Reading a binder interface through successive changes: a DSBA-like thioredoxin domain

The target is a DSBA-like thioredoxin domain-containing protein from Pseudomonadota, and its sequence as used here is: MIRSADWYFDFVSPYSYLQFKHFHRLPASLKINLVPVLFAGLLNHWGHKGPAEIPSKRVEMYRYCHWYASRLGVPFRTPPAHPFNPLKVLRLTIALGADQKTVETIFDHIWGQGHDIHTEDGFASLVARLDVADVDDKILSADAQTSAT
The binder is a minibinder of 80 residues, and the design that served as the first parent sequence is: SRRRRVEFSEEAEELVRDFFGEDPDELAELLGDDDDVDVTVSAGEFFGRPVLRFEFSYEDDDGDFSITISLVLNDDRRRR

Structure prediction before any mutation:
């Protein structure tokens, strides 16, 4: 009997990225639904701040995650504007269906390569990357295709 | 030995048996196939839903580090 489980994540969290990189260790029979959520909304509801909002905890978080990633051979690079507002990228992910390839691409872009998505140009670069990645094997709209070239 | 690096709480064993229909001993062998990591599997709760936690712990000369994946179990996609 195969069941599914929900994994809640926020792209603003480097811990979410590192957790995602461990999914290959989980049983292959387990179906994991990737559920984008706004962690800041949850923390505000409980009256708490996330570690990226507290300067001393933020430095600790970056050092730990960088050290962790280097020990496991996982690419890790903090984006220039962190914390960033993740709402647009979370909504985009939901609109695209939150599949593993989409979530992986976004995590690798932000935390693997350290690309800035805070600026309009940075976010547009991510959108362009996802459109190309999504449509390589599918029917393309004329507008999306001419934009990608 | 590598196979001795996986521990399940009693509650996590029940979840693995009841929810996945898996044998915890067989899952422990799969999880313990990497001799550089200790795995602790525990149970929790998130807004009334059972949670299965997989903590991957690494230890070397420079220190200990770990990461935990928390999975909120879907009973049958019904909401009540």

Proteins of the DsbA family are best known for helping disulfide bonds form in bacteria. The structures here were modelled, and every effect on binding is a computer's judgement of the modelled interface, not a laboratory measurement.

The site on the target combined three surfaces. One was an edge of strand, R3 to Y8, with L30 to N33 beside it. The second was a pair of helix faces, Y15 to R25 and R63 to L72. The third was the loop from L26 to S29. The chemistry was mixed: greasy and aromatic patches (W7, L18, L26, W67, Y68, L72) lay among positive charges (R3, R25, R71).

The starting binder met this site mainly with its strands 3 and 4. On strand 4, binder I67, I69 and L71 lay against the target's greasy patches, while the backbone of V72 paired with that of target D6. On strand 3, binder F54, F56 and Y58 reached toward L26, H22, R25 and Y68. Helix 1 of the binder, with F19 and F20, covered R3, S4 and L30. In each round, one or more changes were made to the parent sequence, and the result was compared with that parent.

The first round combined F20Y on helix 1, F56K on strand 3, and I67F and L73M on strand 4. Bearing the F20Y+F56K+I67F+L73M substitutions, the binder was predicted to bind the target less strongly, so the parent sequence stayed as it was. Binder F56 had packed against target H22 and R25; K56 instead hydrogen-bonded to H22 and Y68 and lost R25. F67 kept Q19, H22 and Y68 but no longer reached L18. Y20 still lay on L30, and position 73 made only slight contact before and after. One plausible factor is that lysine brought a positive charge close to the target's own R25, but the four changes cannot be separated.

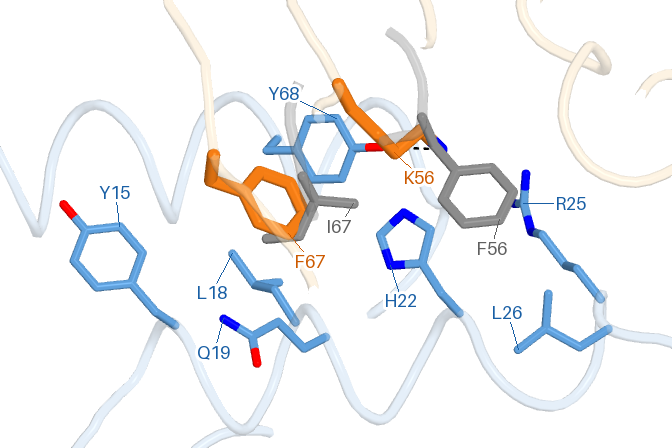
Close-up of I67F and F56K, with the old side chains in gray, the new ones in orange and target residues including L18, Q19, H22, R25 and Y68 in blue. Here and below, any dashes link polar atoms that lie close in one sampled model; the text goes by what most predictions agree on, which may be fewer bonds.

The next round made a single change on strand 4, F65R. In our computational screen, F65R was predicted to strengthen binding, and it was carried into the parent sequence. This was surprising on contacts alone. Binder F65 had spread over target Y64, W67, Y68, R71 and L72, whereas R65 kept only Y64. The salt bridge between binder D60 and target R71 also disappeared. Elsewhere, binder F20 gained P27, L31 gained R25, and the backbone of F56 gained a hydrogen bond to Y68. The contacts do not clearly explain the result.

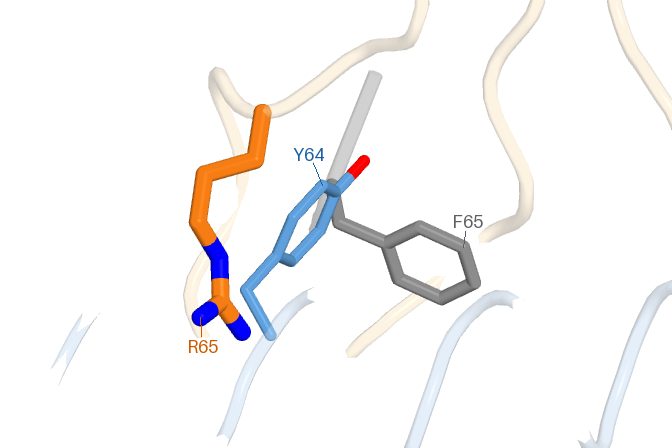
Close-up of F65R beside target Y64, with the old binder laid onto the new pose.

F56M followed, on strand 3. Note: F56M was expected to leave the complex with the target unchanged, and it was not adopted. Binder F56 had packed on target H22 and R25, and its backbone had hydrogen-bonded to Y68. M56 kept H22 and the backbone bond but gave up R25. Methionine is also large and greasy, which may be why it could stand in for phenylalanine here.

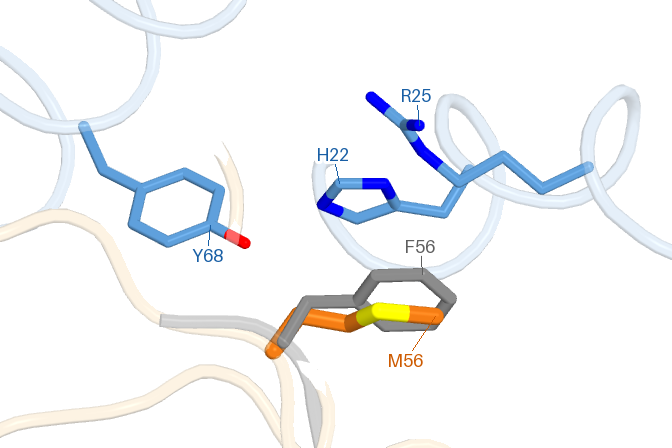
Close-up of F56M with target H22, R25 and Y68.

Y58F changed a neighboring position on the same strand. Swap in Y58F and the binder ended up, by prediction, binding just like the parent sequence, which was kept. Both side chains packed on target W67, Y68, R71 and L72. The change removed only the hydroxyl, and since the aromatic ring kept all its partners, the ring probably mattered more than the hydroxyl at this position.

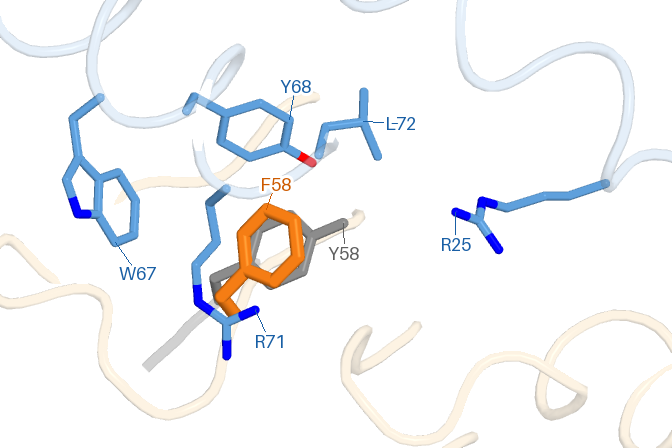
Close-up of Y58F with target R25, W67, Y68, R71 and L72.

T68Y placed a much larger side chain on strand 4. Bearing the T68Y substitution, the binder was predicted to bind the target with unchanged strength, and the parent sequence stood. Position 68 met the target through its backbone, which hydrogen-bonded to Q19 both before and after. The side chain touched no target residue, which probably explains why its size made so little difference.

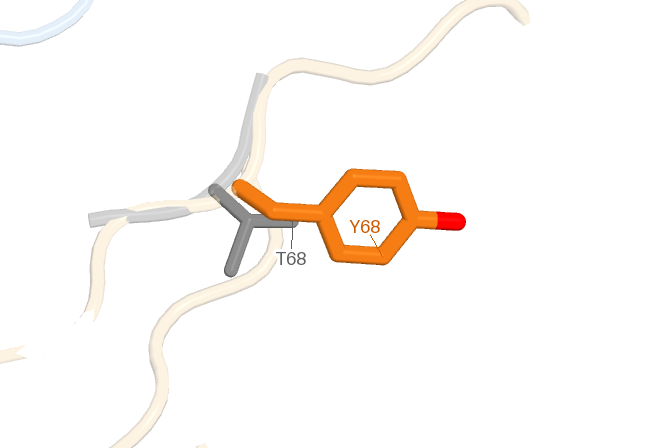
Close-up of T68Y, where no target residue is close enough to be drawn.

F19T came next, on helix 1. In our computational screen, F19T was predicted to leave binding unchanged, so F19 remained in the parent sequence. Binder F19 had packed on target R3, S4 and L30, with a backbone hydrogen bond to R3; T19 held no steady contact. Binder L30 gained target P27 and L71 gained target I32, which may have made up for the loss.

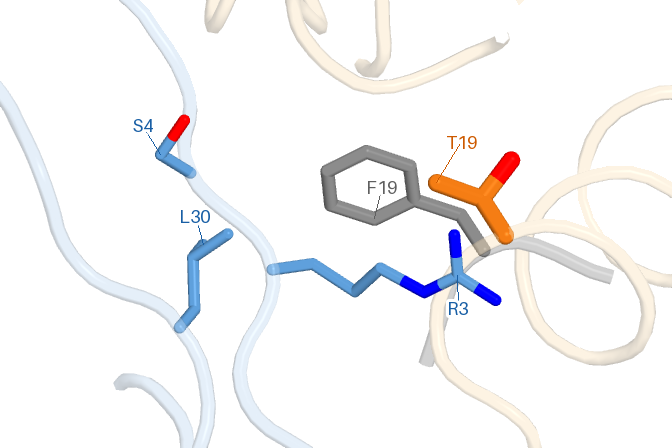
Close-up of F19T with target R3, S4 and L30.

F56Y returned to strand 3. Note: F56Y was expected to leave the complex with the target unchanged, and it was not carried forward. Y56 still packed on target H22, but the packing on R25 and the backbone hydrogen bond to Y68 were gone. As with methionine, a large side chain resting on H22 seemed to be enough at this position.

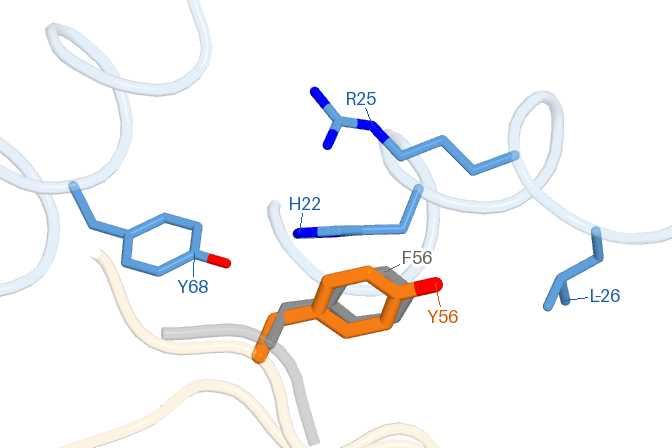
Close-up of F56Y with target H22, R25, L26 and Y68.

Y58W put the largest aromatic side chain at position 58. Swap in Y58W and the binder ended up, by prediction, a weaker binder, and Y58 was retained. W58 still packed on target W67, Y68 and R71, but it lost L72. At a distance, the backbone bond from binder F56 to target Y68 also went, along with the contacts of binder F19 with S4 and F20 with P27. Phenylalanine had been tolerated here, so the extra bulk of tryptophan is a likelier cause than the missing hydroxyl.

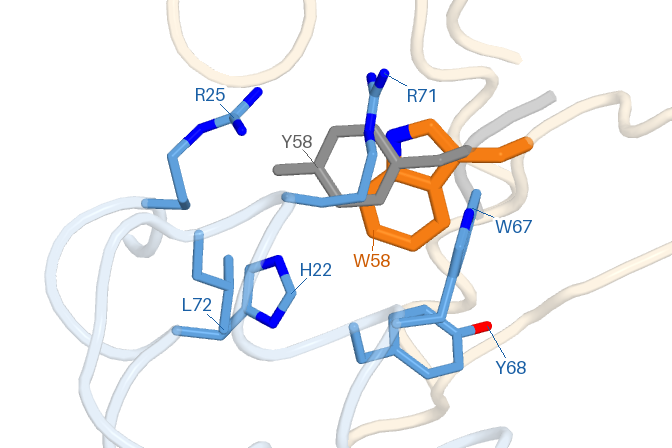
Close-up of Y58W with target H22, R25, W67, Y68, R71 and L72.

Another round joined D33E, in a loop, to I69V, S70G and L71E on strand 4. Bearing the D33E+I69V+S70G+L71E substitutions, the binder was predicted to bind the target far less strongly, and none was kept. In the parent, binder I69 packed on target Q19, H22 and F23, and L71 packed on W7, while D33 and S70 made only slight contact. The variant gave no trustworthy pose, so its new contacts cannot be read. L71E set a negative charge where a greasy side chain had met an aromatic one, which is a reasonable suspect but not an isolated cause.

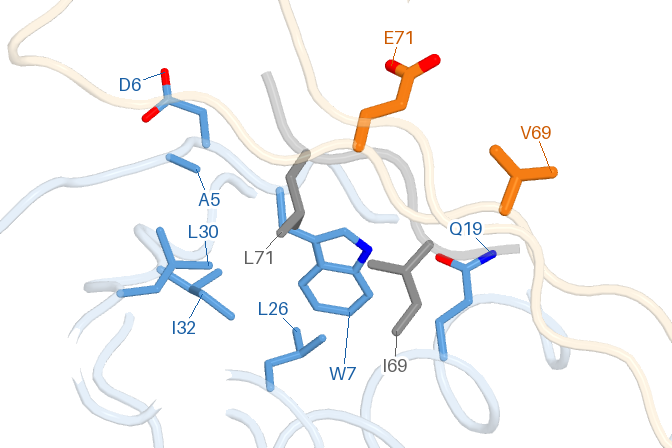
Close-up of L71E and I69V near target residues including W7, Q19, L26 and I32, with the variant laid onto the earlier design's pose.

The following round made L30W and L31D on helix 2 together with R65Y and V72R on strand 4. In our computational screen, L30W+L31D+R65Y+V72R was predicted to weaken binding, so the parent sequence was unchanged. Several new side chains touched more of the target than the old ones. W30 packed on target R25, L26 and P27 and hydrogen-bonded to the backbone of R25. Y65 covered W67, Y68, R71 and L72. R72 kept its backbone pairing with D6 and added a hydrogen bond to Y8. Against this, D31 lost the packing on R25 that L31 had provided, and the hydrogen bond from binder E22 to target S29 vanished. These contacts do not settle why the set fell short.

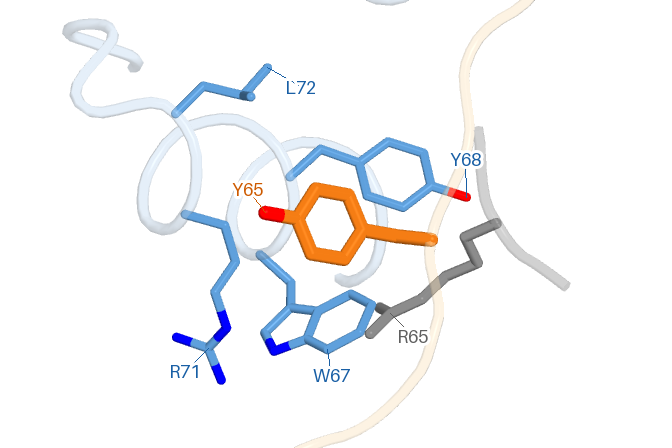
Close-up of R65Y with target W67, Y68, R71 and L72, the old binder laid onto the new pose.

Next came E22T, in a loop, with F54Y, F56N and Y58W on strand 3. Note: E22T+F54Y+F56N+Y58W was expected to weaken the complex with the target, and the parent sequence was kept. T22 lost the hydrogen bond to target S29. Y54 kept L26 and gained H22, by packing and by a hydrogen bond. N56 hydrogen-bonded to H22 and packed on Y68, but gave up R25 and the backbone bond to Y68. W58 exchanged R71 and L72 for Y64. Y58W had already been predicted to weaken binding on its own, so it may have contributed, though the other changes cannot be cleared.

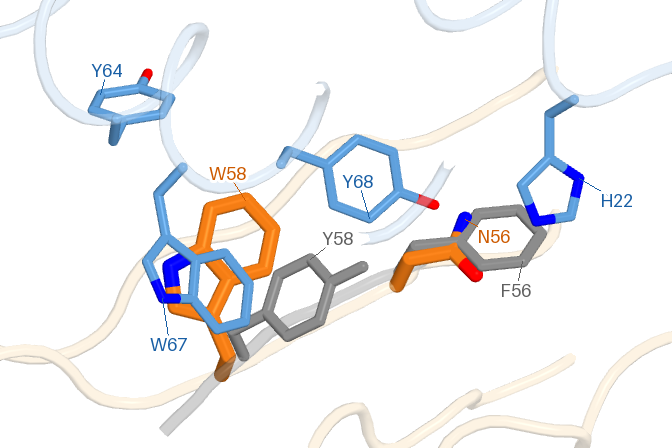
Close-up of Y58W and F56N with target H22, Y64, W67 and Y68, the old binder laid onto the new pose.

F20L, at the end of helix 1, was then combined with three loop changes: G21D, D33Y and N74H. Swap in F20L+G21D+D33Y+N74H and the binder ended up, by prediction, a stronger binder, and all four entered the parent sequence. L20 packed on target P27 and L30 just as F20 had. D21 came only lightly near M1, and Y33 made slight contact with H24 and R25. H74 kept the backbone pairing with S4 but lost hydrogen bonds to S4 and D6. Binder R77 no longer sat close to target R3, a like charge, yet the same had happened with F19T without any predicted gain. The contacts leave the improvement largely unexplained, and no single change can claim it.

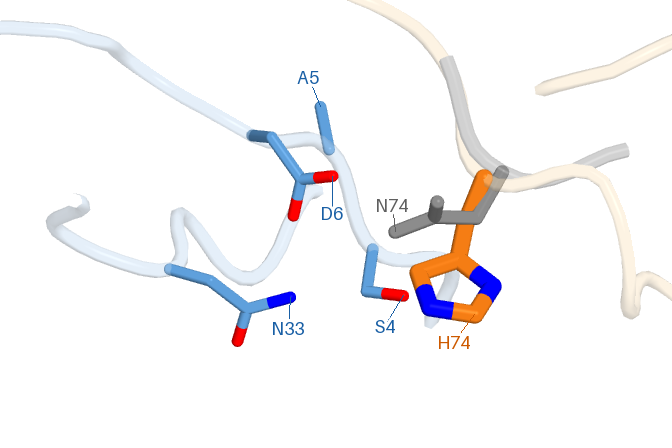
Close-up of N74H with target S4, A5, D6 and N33.

Starting from this new parent sequence, a round combined L20N, Y33F, I69Q and V72N. Bearing the L20N+Y33F+I69Q+V72N substitutions, the binder was predicted to bind the target far less strongly, and it was set aside. The parent's L20 packed on target P27 and L30, I69 on Q19 and H22, and V72 on Y8. No dependable pose came back for the variant. Three greasy side chains had become polar amides, which probably suited these greasy contacts poorly, although the share of each is unknown.

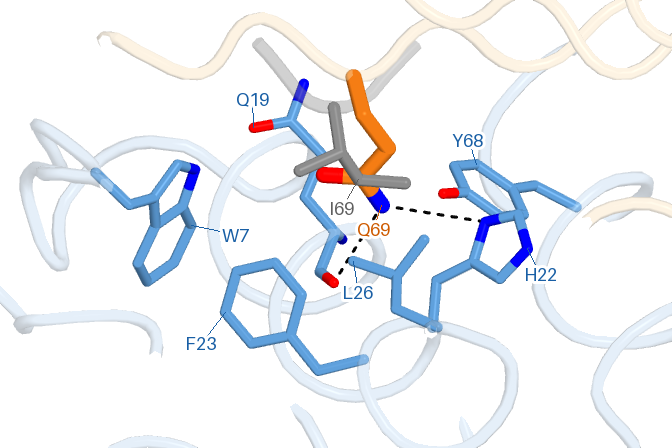
Close-up of I69Q with target residues including W7, Q19, H22, F23 and Y68.

F19Q, D36E, F56A and I69L were tried together next. In our computational screen, F19Q+D36E+F56A+I69L was predicted to weaken binding, so the parent sequence held. E36 gained a salt bridge with target R71. L69 exchanged H22 for W7 and F23, while Q19 of the binder kept only slight contact with R3. A56 retained the backbone bond to Y68 but lost the packing on H22, R25 and L26. Alanine was probably too small to cover that patch, though the round does not isolate it.

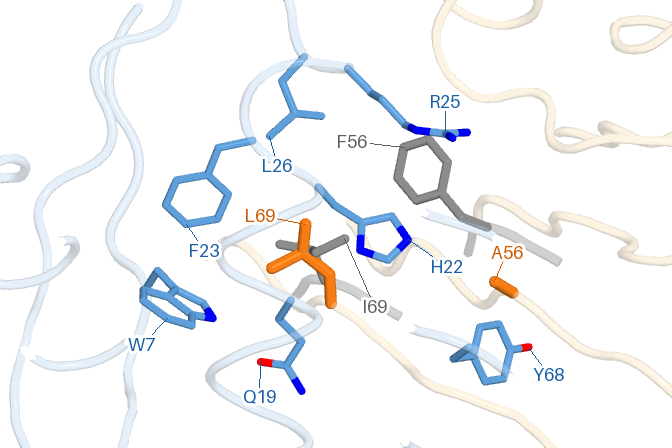
Close-up of I69L and F56A with target residues including W7, Q19, H22, F23, R25 and Y68.

The round after that held F19V, E59M, D60H and L71F. Note: F19V+E59M+D60H+L71F was expected to weaken the complex with the target, and none of it was adopted. F71 touched more than L71 had, adding target A5, F23, L26 and L30 to W7 and I32. V19 kept only slight contact with R3, and M59 lost the backbone bond to R71. H60 still packed on W67. The round also took two acidic side chains away from the neighborhood of target R71, and that loss of opposite charge may have outweighed the extra packing.

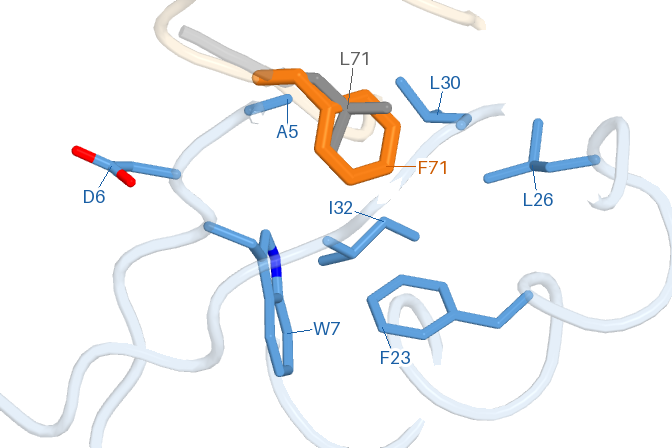
Close-up of L71F with target residues including A5, W7, F23, L26, L30 and I32.

F19M, D21L, L73A and R78F formed another set. Swap in F19M+D21L+L73A+R78F and the binder ended up, by prediction, a weaker binder, and the parent sequence was left alone. L21 and F78 both packed on target R3, while M19 made only slight contact there. A73 lost the little that L73 had touched, and binder L71 lost its packing on W7. The new contacts gathered around a charged arginine while a greasy one was lost, but this does not fully explain the result.

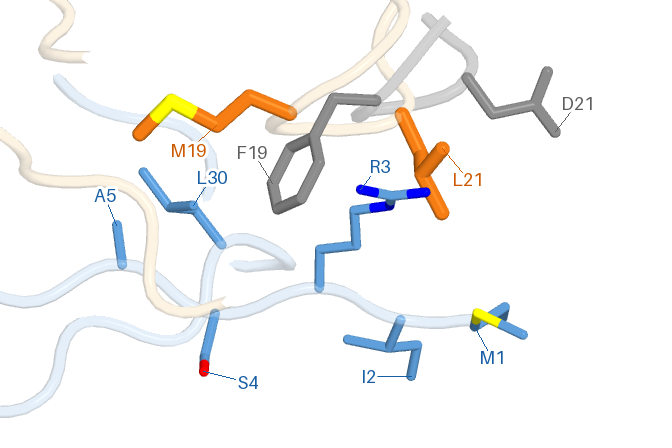
Close-up of F19M and D21L with target residues including M1, R3, S4, A5 and L30.

Y33L, D36E, I69R and L71R were also combined. Bearing the Y33L+D36E+I69R+L71R substitutions, the binder was predicted to bind the target far less strongly, and it was not carried forward. In the parent, I69 packed on target Q19 and H22, and L71 on W7 and I32. The variant's pose was too uncertain to interpret. Two positive charges had replaced greasy side chains on strand 4, which is the likeliest source of trouble, though it was not tested alone.

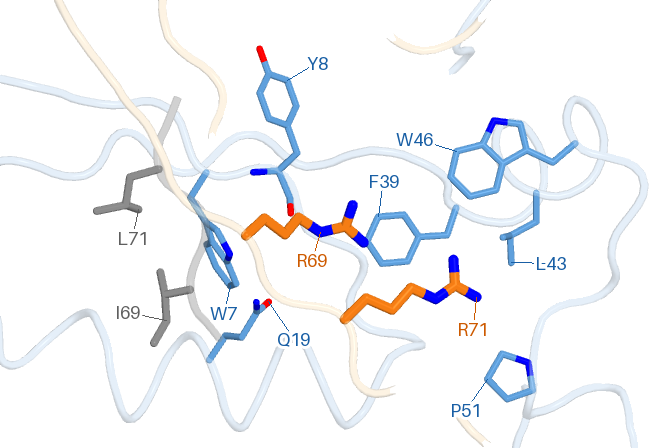
Close-up of I69R and L71R with target residues including W7, Y8, Q19 and W46.

The best design overall was therefore the parent sequence carrying F65R and F20L+G21D+D33Y+N74H, predicted to bind more strongly than the starting design: SRRRRVEFSEEAEELVRDFLDEDPDELAELLGYDDDVDVTVSAGEFFGRPVLRFEFSYEDDDGDRSITISLVLHDDRRRR

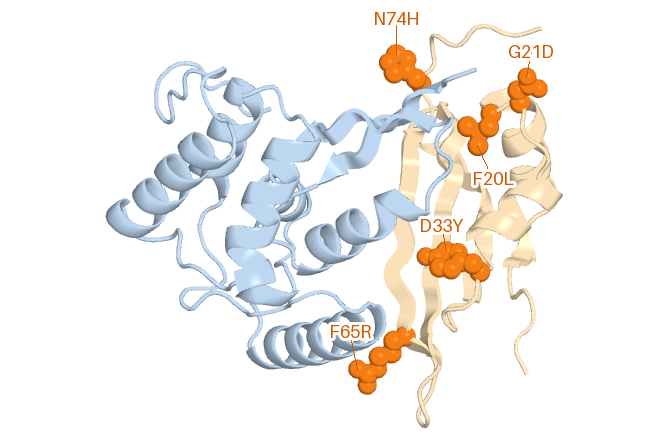
The whole final complex, with the target in pale blue, the binder in pale orange, and the side chains that differ from the start shown as orange spheres.

Taken together, the predictions favor a binder that lays strand 4 along the target's greasy groove. Positions 69 and 71 carried much of this, against target Q19, H22, W7 and I32. They seem to want medium-sized greasy side chains, as in I69 and L71. Every set that put a charged or polar side chain at either position was predicted to be far worse, though always in company with other changes. Position 67, an isoleucine on L18, Q19, H22 and Y68, appears to belong to the same group, but it was tested only once, within a set. V72 and H74 anchored the edge through backbone pairing with D6 and S4.

On strand 3, position 58 wants an aromatic ring of moderate size against W67, Y68, R71 and L72: tyrosine and phenylalanine were predicted equal, and tryptophan alone was predicted worse. Position 56 wants a large side chain over H22. Phenylalanine, methionine and tyrosine were interchangeable by prediction, while lysine, asparagine and alanine appeared only in weaker sets. Near target R71, acidic side chains at 59 and 60 look worth keeping, though that rests on one combined round.

Other positions were more forgiving or harder to read. Position 68 works through its backbone, so its side chain seems free to vary. F19 could become threonine without a predicted cost, even though glutamine, valine and methionine appeared there in weaker sets. At position 65, arginine was predicted to beat phenylalanine for reasons the contacts do not show, a reminder that more contact is not always better. What to avoid, on these predictions, is charge or polarity in the greasy groove, excess bulk at 58, and added positive charge beside the target's arginines unless a test of that change alone supports it, as one did for F65R.